Redesigning an antibody against Deferribacter acylphosphatase

The target was acylphosphatase from Deferribacter: MYKRLHAVVFGKVQGVGYRAFIYDKALSLGLKGFVKNLPDGTVEIEAEGDEIYLFQLLDKAKKGTPLTNVTNVDFKIYDDLKGYTTFKIAY

The starting binder was an antibody Fv, with VH and VL each numbered sequentially: VH: DVQLQESGPSLVKPSQTLSLTCSVTGDSITSDIWSWIRKFPGNRLEYMGYVYINGSAYYNPSLKSRISITRDTSKNQYYLDLNSVTTEDTATYYCANGELDYWGQGTLVTVSA VL: DIVLTQSPATLSVTPGNSVSLSCRASQSVYLYLHWYQQKSHESPRLLIKYALERASGIPSRFSGSGSGTDFTLSINSVETEDFGMYFCQQSLSNPGTFGGGTKLEIK

Folding the sequences together gives this model.
Amino acid sequence: MYKRLHAVVFGKVQGVGYRAFIYDKALSLGLKGFVKNLPDGTVEIEAEGDEIYLFQLLDKAKKGTPLTNVTNVDFKIYDDLKGYTTFKIAY
Amino acid sequence: DVQLQESGPSLVKPSQTLSLTCSVTGDSITSDIWSWIRKFPGNRLEYMGYVYINGSAYYNPSLKSRISITRDTSKNQYYLDLNSVTTEDTATYYCANGELDYWGQGTLVTVSA
Amino acid sequence: DIVLTQSPATLSVTPGNSVSLSCRASQSVYLYLHWYQQKSHESPRLLIKYALERASGIPSRFSGSGSGTDFTLSINSVETEDFGMYFCQQSLSNPGTFGGGTKLEIK
């Protein structure tokens, strides 16, 4: 099932290489969309692709790296697609 | 290729602390979440807790006052301490990674006077 | 805690026949449902991850289906090495919980 994931990641997740980590995992899973820092200190992820890989990306997002501290991830899955063709680090 | 190996006593007396070690090879202990699971007689599995990538731990609320999970990154090992055991803690204890796709062989711990 | 209910508790089958094992969650776990096999005196082995994806090295006779609350593990043409316990496990919320298991045994 081709779906859209929207997630907001809380914790020590900005300025620690987190967006580059998400970018790498999303590319390896063949997902399209973006990852960006939000002004409130959170990280926004939006990804489109096969639903099974969206949940795998979400698990990687919850796990993070040794430099990060992910405390919570809010997410929703949508049927409507925005039609991303690449995965980008957005600003 | 990740491998996990449990070690520790096979017999523990009631009211004592059960202490187990998991030795991890093939991956750095800082690159994953590491779990303890136990299987009771009668095939019931219980997720006991884990140590997170940053070294903090999560404990199953049913065990929270009795359980401690720690790690030693220099030895690439993590540990289970379960205090004040009773005969109801008799089980096979497994270490595993966070996604539960790598498991140790398991170690039977009997709690008996 | 999210409760996983597996049925049947025991399933007797002649090798070569196909079977389906059920796991029902007390609330939606999306695709965060995984299937494990445990033979006597062995550690659990991951069969199906995220409800649908076979783990590495798992024969194609094993398949998973479902999402949300109702999940099925299917074994086509059961082989003698398939007998043992099967557990489902959810990873959506802590504590991760396991179903009570289904024993697959020779008829």
């Amino acid at each position: 099932m081709y779906k859209r994931l929207h997630a907001v990641v809380f914790g020590k997740v900005q300025g620690v290489g987190y967006r580059a980590f998400i970018y790498d995992k999303a590319l390896s899973l063949g997902l399209k969309g973006f990852v960006k820092n939000l002004p409130d200190g959170t990280v926004e992820i939006e990804a489109e692709g096969d639903e099974i890989y969206l949940f795998q990306l979400l698990d990687k997002a919850k796990k993070g790296t040794p430099l990060t501290n992910v405390t919570n991830v809010d997410f929703k899955i949508y049927d409507d697609l925005k039609g991303y063709t690449t995965f980008k680090i957005a600003y | 290729d990740v491998q996990l190996q449990e070690s520790g006593p096979s017999l523990v007396k009631p009211s004592q602390t059960l202490s187990l070690t998991c030795s991890v090879t093939g991956d750095s202990i800082t690159s994953d979440i590491w779990s303890w699971i136990r299987k009771f007689p009668g095939n019931r599995l219980e997720y006991m807790g884990y140590v997170y990538i940053n070294g903090s731990a999560y404990y199953n609320p049913s065990l929270k006052s009795r359980i401690s999970i720690t790690r030693d990154t220099s030895k690439n090992q993590y540990y289970l301490d379960l205090n004040s055991v009773t005969t109801e803690d008799t089980a096979t204890y497994y270490c595993a990674n966070g996604e539960l796709d790598y498991w140790g062989q398991g170690t039977l711990v009997t709690v008996s006077a | 805690d999210i409760v996983l209910t597996q049925s049947p508790a025991t399933l007797s089958v002649t090798p070569g026949n196909s079977v389906s094992l059920s796991c029902r969650a007390s609330q939606s776990v999306y695709l965060y449902l995984h299937w494990y096999q445990q033979k006597s005196h062995e550690s659990p082995r991951l069969l199906i991850k995220y409800a649908l994806e076979r783990a590495s090295g798992i024969p194609s006779r094993f398949s998973g289906s479902g999402s949300g609350t109702d999940f099925t593990l299917s074994i086509n043409s059961v082989e003698t090495e398939d007998f043992g316990m099967y557990f489902c496990q959810q990873s959506l919320s802590n504590p991760g919980t396991f179903g009570g298991g289904t024993k697959l045994e020779i008829k």

All structures and effects on binding described here were predicted by computer, and none was measured.

The first design was VH T30W/VH D32Y/VL Y30M. VH T30 had grazed the target's P66, VH D32 had formed a salt bridge with its K63, and VL Y30 had rested on its F55 and F75. In summary, the prediction was a large setback. The model could not place this variant reliably. Losing a charge pair or an aromatic contact could each have hurt, but their effects could not be separated.

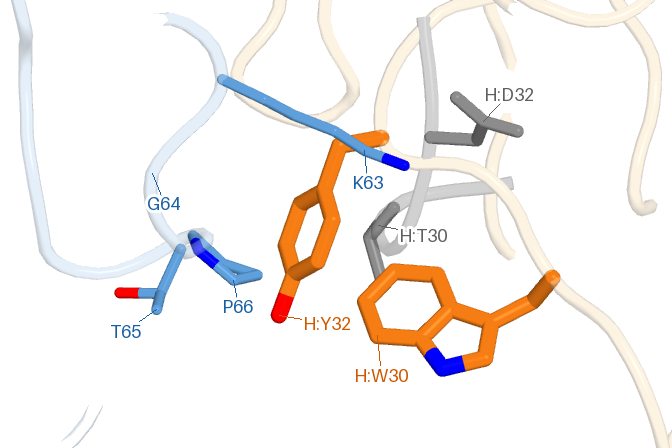
VH D32Y and T30W laid onto the earlier pose by target K63 to P66, with old side chains gray, new ones orange and target residues blue. The close-ups each come from a single predicted structure, whose polar contacts are dashed; the text follows the consensus of the predictions, so the two can differ.

VH I53P changed a CDR-H2 isoleucine that lay against the target's K63 and P66. In this variant, the predicted interaction was weakened. No dependable pose emerged to explain why, though proline restricts the backbone and may have suited the loop poorly with these neighbors.

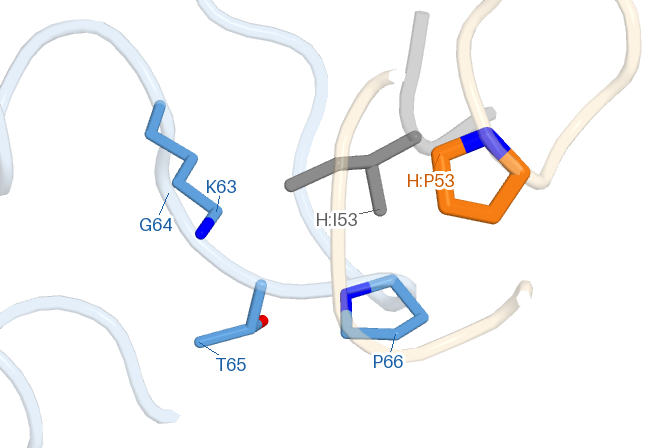
VH I53P laid onto the earlier pose, with target K63, G64, T65 and P66.

VL L92Y replaced a CDR-L3 leucine that only brushed the target's K62 and F75. With this substitution, the complex was expected to form less readily. Its geometry was uncertain, but the longer, stiffer tyrosine may have needed more room than the site offered.

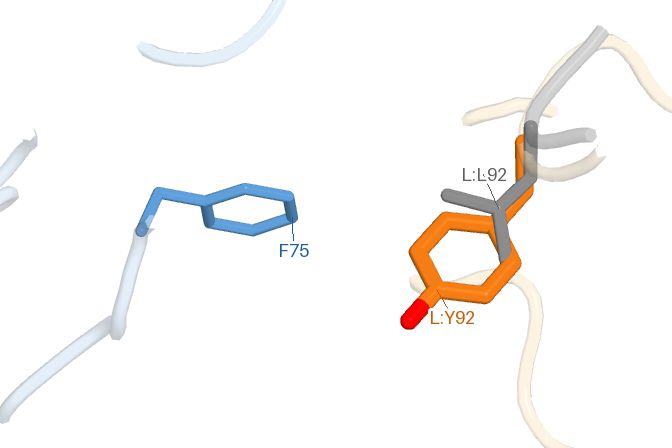
VL L92Y beside target F75.

Next came VH D32T/VL L31A/VL Y32K. VH D32 had paired with target K63, VL L31 had touched target E51 and F55, and VL Y32 had leaned on F55 while hydrogen bonding to target D59. The computed result was a major setback, with no trustworthy pose. Removing the acid while stripping hydrophobic surface from CDR-L1 plausibly loosened both chains' hold.

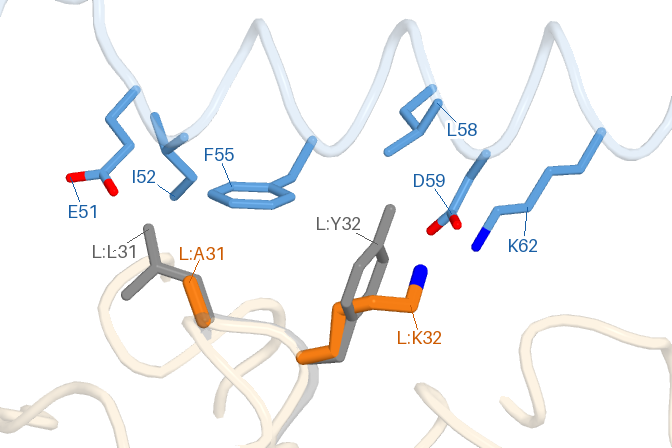
VL Y32K and L31A laid onto the earlier pose, near target E51, F55 and D59.

VL E53Q altered a CDR-L2 glutamate that sat against target I52 and hydrogen bonded to target Q56. The modelled interaction was strengthened, and this became the best design so far. Glutamine kept both contacts. It has nearly the shape of glutamate without the charge, which probably suited a target helix carrying the acidic E51 and D59.

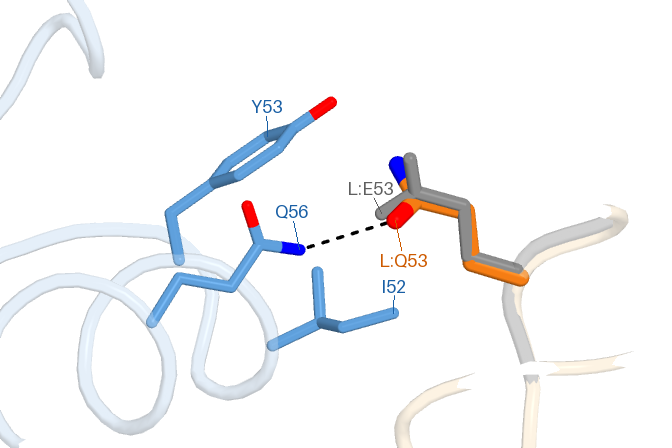
VL E53Q with target I52, Y53 and Q56.

On that background came VH I33A/I53P/G98K. I33 had barely reached target K63, I53 now lay along the target's K63 to P66, and G98 had no lasting contact. The complex was predicted to form more readily, and all three substitutions were carried forward.

VH A33 settled against K63 and VH P53 against K63, T65 and P66, while VH K98 made no steady contact. VH N54 gained contact with P66 and a hydrogen bond to the backbone of target T68. There were costs too: VH Y52 lost its hydrogen bonds to the target backbone, and VH E99 lost a salt bridge to target K60 and came near the like-charged D59. Since proline alone had been unfavorable, its effect apparently depended on its surroundings, perhaps on room freed by the alanine.

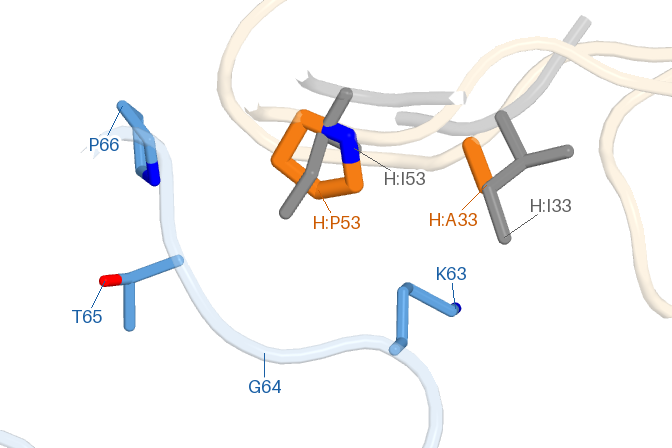
VH I53P and I33A beside target K63 to P66.

VL Y50H replaced a CDR-L2 tyrosine that spread across the target's I52, F55, Q56 and D59 and hydrogen bonded to D59. In sum, it was a severe predicted setback. No pose was convincing. Histidine is smaller and more polar, and probably could neither cover that helix face nor reach the aspartate as tyrosine had.

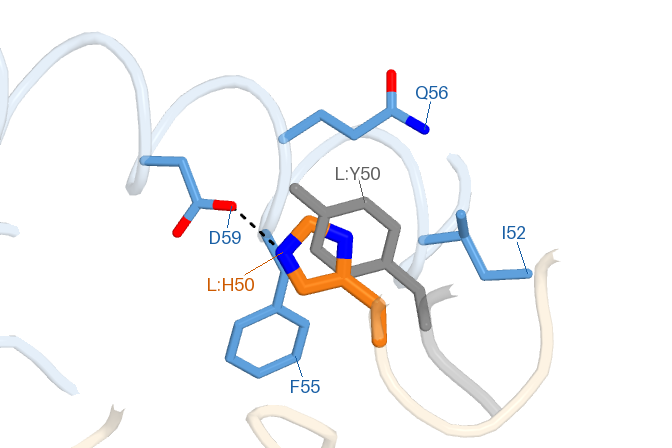
VL Y50H with target I52, F55, Q56 and D59.

VH D32E lengthened the CDR-H1 aspartate that formed a salt bridge with target K63. The predicted interaction was greatly weakened, and the binder's placement became uncertain. Because the charge was unchanged, the site seemed to depend on the short reach or shape of aspartate as well.

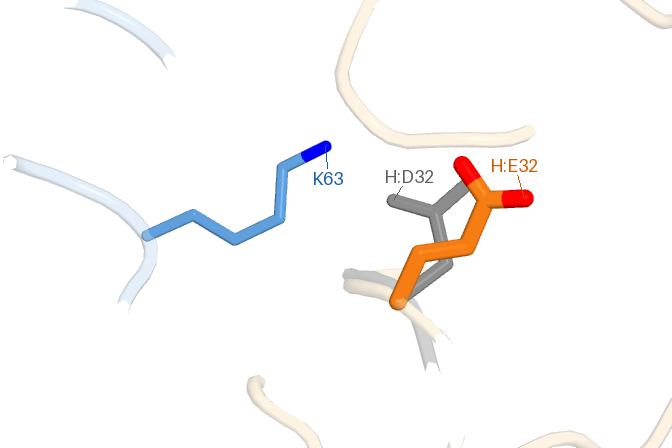
VH D32E laid onto the earlier pose, with target K63.

VH P53I restored isoleucine where proline had nestled against target K63, T65 and P66. With this reversal, the complex was expected to form far less readily. Isoleucine touched the same residues, and VL Y32 picked up target L58, but VH A33 lost its contact with K63. Proline evidently mattered in this background, possibly by shaping CDR-H2 so that the lysine could sit against the alanine.

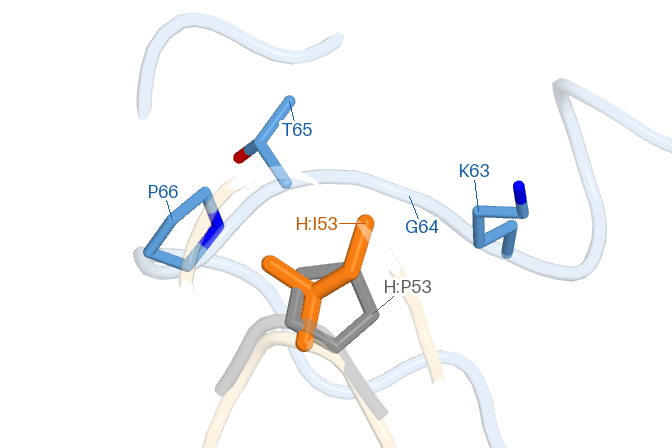
VH P53I beside target K63 to P66.

Another design combined VH D32H/VH N54H/VL L31S. VH D32 had paired with target K63, VH N54 had met target P66 and the T68 backbone, and VL L31 had rested on target E51, I52 and F55. Overall, the prediction was a large setback, without a reliable structure. The missing acid was a suspect again, but so were the bulkier residue in CDR-H2 and the loss of a hydrophobic one in CDR-L1.

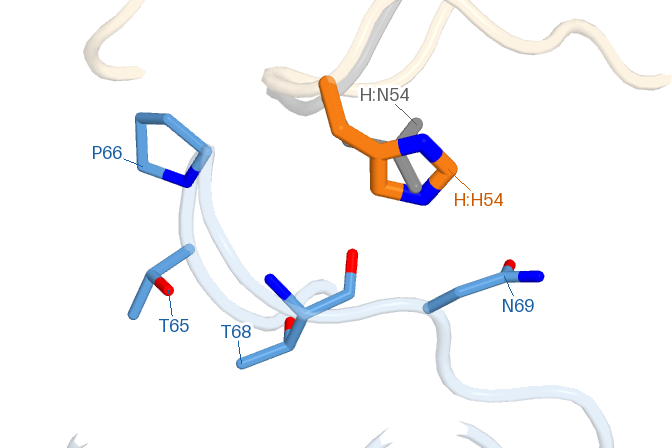
VH N54H laid onto the earlier pose, with target T65, P66, T68 and N69.

VH D32W/VL Y32W/VL Y50F changed the partner of target K63 along with two tyrosines that lay on target F55 and hydrogen bonded to target D59. VL Y32 had also bonded to the F55 backbone. In this variant, the computed interaction was much weaker, and no pose could be trusted. All three replacements were aromatic, but they removed the acid and both hydroxyls, suggesting that ring surface could not stand in for this polar chemistry.

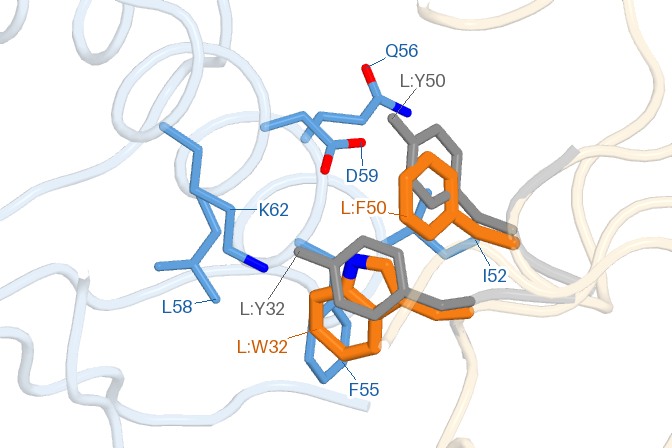
VL Y50F and Y32W laid onto the earlier pose, near target I52, F55, Q56 and D59.

Then came VH N54S/VH Y58D/VL Y32L. VH N54 had touched target P66 and bonded to the T68 backbone, VH Y58 had no steady contact, and VL Y32 had both packed and hydrogen bonded at target F55 and D59. The complex was predicted to form more readily, making this the best design so far.

VH S54 only skimmed the target loop around P66, VH D58 made no lasting contact, and VH S56 gained a hydrogen bond to target N69. VL L32 kept just the contact with F55. No single substitution could be credited, but the hydrogen bonds of VL Y32 were evidently dispensable here, and a compact hydrophobic side chain could serve.

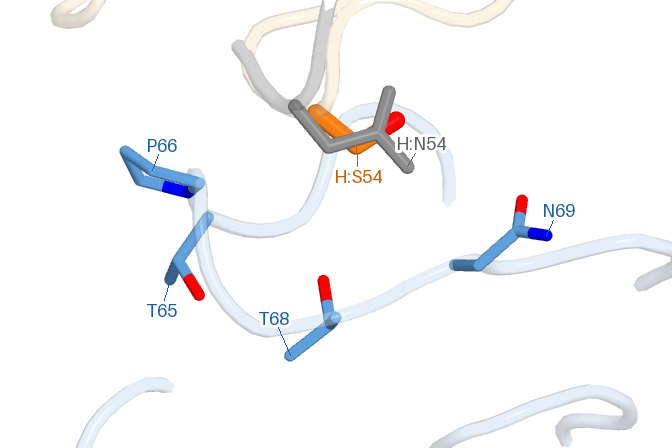
VH N54S with target T65, P66, T68 and N69.

VH A33I put isoleucine back where alanine had sat against target K63. This amounted to a large predicted setback. The pose shifted, leaving the isoleucine on target M1, while VH Y52 and P53 came away from K63 and P53 also left target T65. The branched side chain probably crowded the space that the lysine occupied.

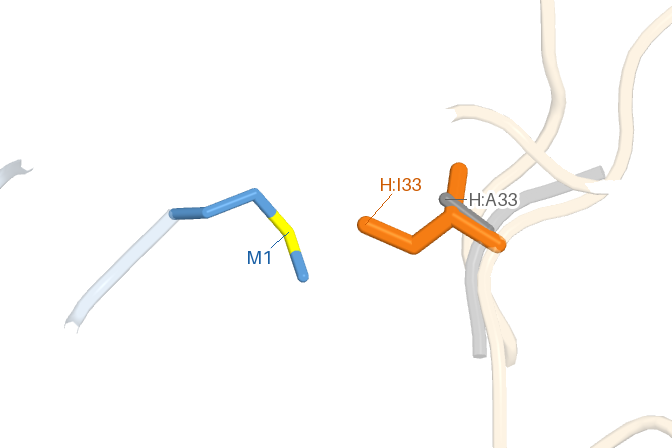
VH A33I with target M1, the old binder laid onto the new pose.

VH A33S/Y52S/P53L changed three residues that surrounded target K63, with P53 also touching target T65 and P66. The modelled interaction was sharply weakened. VH S33 just grazed target M1, VH S52 and L53 had no steady contacts, and VL L52 lost target I52. The pocket for the lysine appeared to have come apart, though the blame could not be divided.

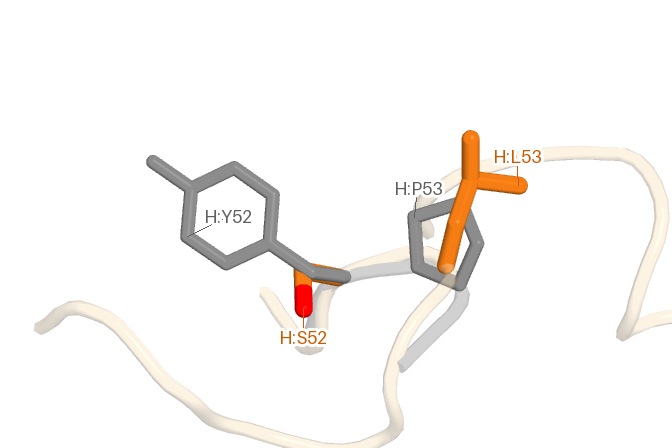
VH P53L and Y52S, the old binder laid onto the new pose, with no target residue close enough to draw.

In VH P53G/VL L31M/VL L32W, the outgoing proline had rested on target K63, T65 and P66. Both leucines had touched target F55, and VL L31 also met target E51 and I52. The complex was expected to form much less readily, and the model found no secure placement. Glycine may have made CDR-H2 too flexible, or the larger side chains may have crowded F55.

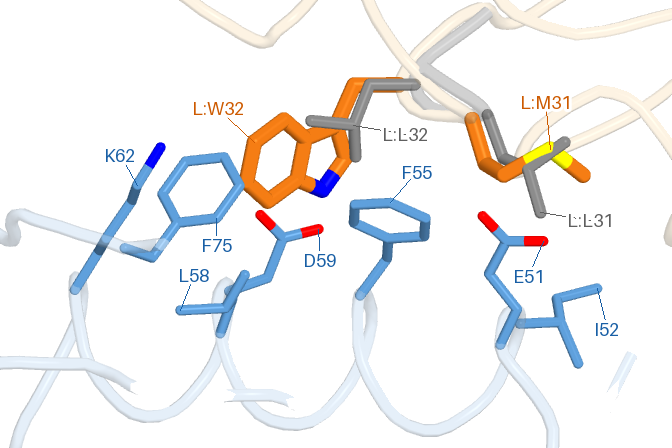
VL L32W and L31M near target E51, I52, F55 and D59.

VH D101E lengthened a CDR-H3 aspartate that had no steady contact with the target. In summary, it was a predicted improvement, and it was kept in the best design so far. Glutamate made no lasting contact either, and the hydrogen bond from VH S56 to target N69 disappeared. The contacts did not explain the gain.

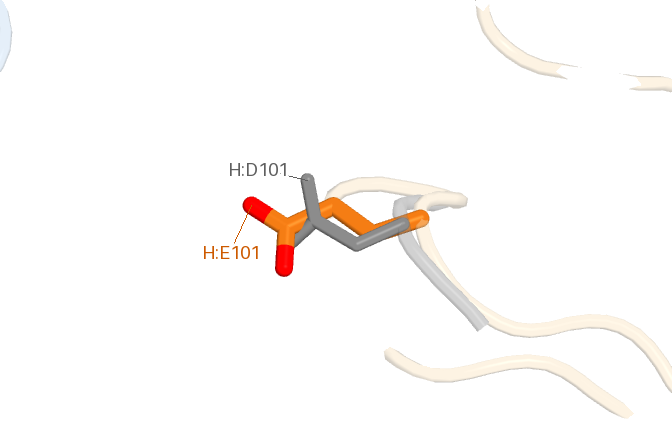
VH D101E, with no target residue close enough to draw.

VH Y52S, this time alone, removed the CDR-H2 ring that lay against target K63. The predicted interaction was greatly weakened. Serine made no steady contact with the target. An aromatic ring offers a broad surface for the long hydrocarbon stem of lysine, which serine was probably too small to support.

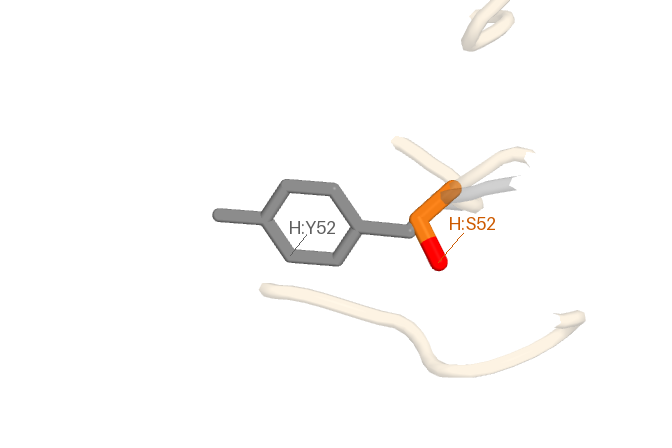
VH Y52S, the old binder laid onto the new pose, with no target residue close enough to draw.

VH E99D shortened a CDR-H3 glutamate that by now formed a salt bridge with target K63. The complex was expected to form about as readily as before, and the substitution was not adopted. Aspartate kept the salt bridge but sat near the like-charged target D59, while VH K98 gained contact with K63 and VH P53 lost it. Retaining the charge pair may have been enough here.

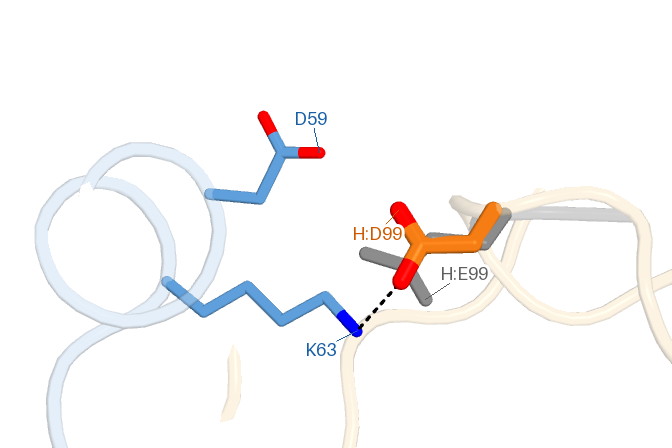
VH E99D with target D59 and K63.

The best design overall carried VH I33A/I53P/N54S/Y58D/G98K/D101E and VL Y32L/E53Q. It was predicted to bind far better than the starting antibody, with a confidently modelled interface.

Its sequence was: VH: DVQLQESGPSLVKPSQTLSLTCSVTGDSITSDAWSWIRKFPGNRLEYMGYVYPSGSADYNPSLKSRISITRDTSKNQYYLDLNSVTTEDTATYYCANKELEYWGQGTLVTVSA VL: DIVLTQSPATLSVTPGNSVSLSCRASQSVYLLLHWYQQKSHESPRLLIKYALQRASGIPSRFSGSGSGTDFTLSINSVETEDFGMYFCQQSLSNPGTFGGGTKLEIK

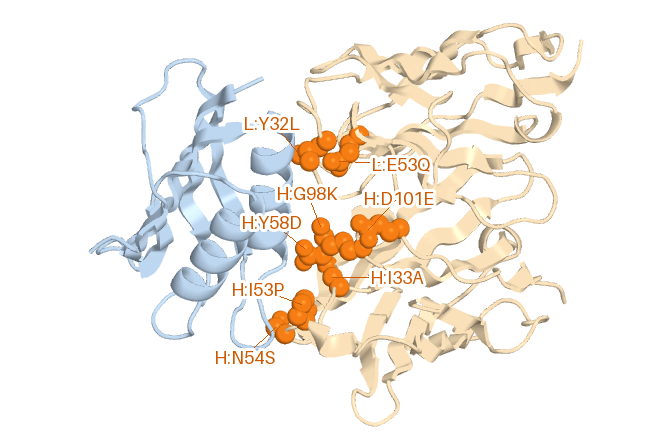
The whole final complex, with the target pale blue, the binder pale orange and side chains that differ from the start as orange spheres.

For this target, the predictions favored a close-fitting VH pocket around its K63. That meant aspartate specifically at VH 32, an acid of either length at VH 99, a small alanine at VH 33 and a tyrosine ring at VH 52. Proline at VH 53 lay against target K63, T65 and P66, but was favored only in the company of other substitutions. Glutamate at VH 101 was preferred for reasons the contacts left open.

On the VL side, the predictions favored hydrophobic cover for the target's I52, F55 and F75, supplied by Y30, L31, L32, L52 and L92. They also favored tyrosine at VL 50, hydrogen bonded to target D59, and neutral glutamine at VL 53, facing target Q56. They argued against replacing VH D32, adding bulk at VH 33 or VL 92, shrinking the rings at VH 52 or VL 50, and restoring isoleucine at VH 53 once the pocket had been reshaped.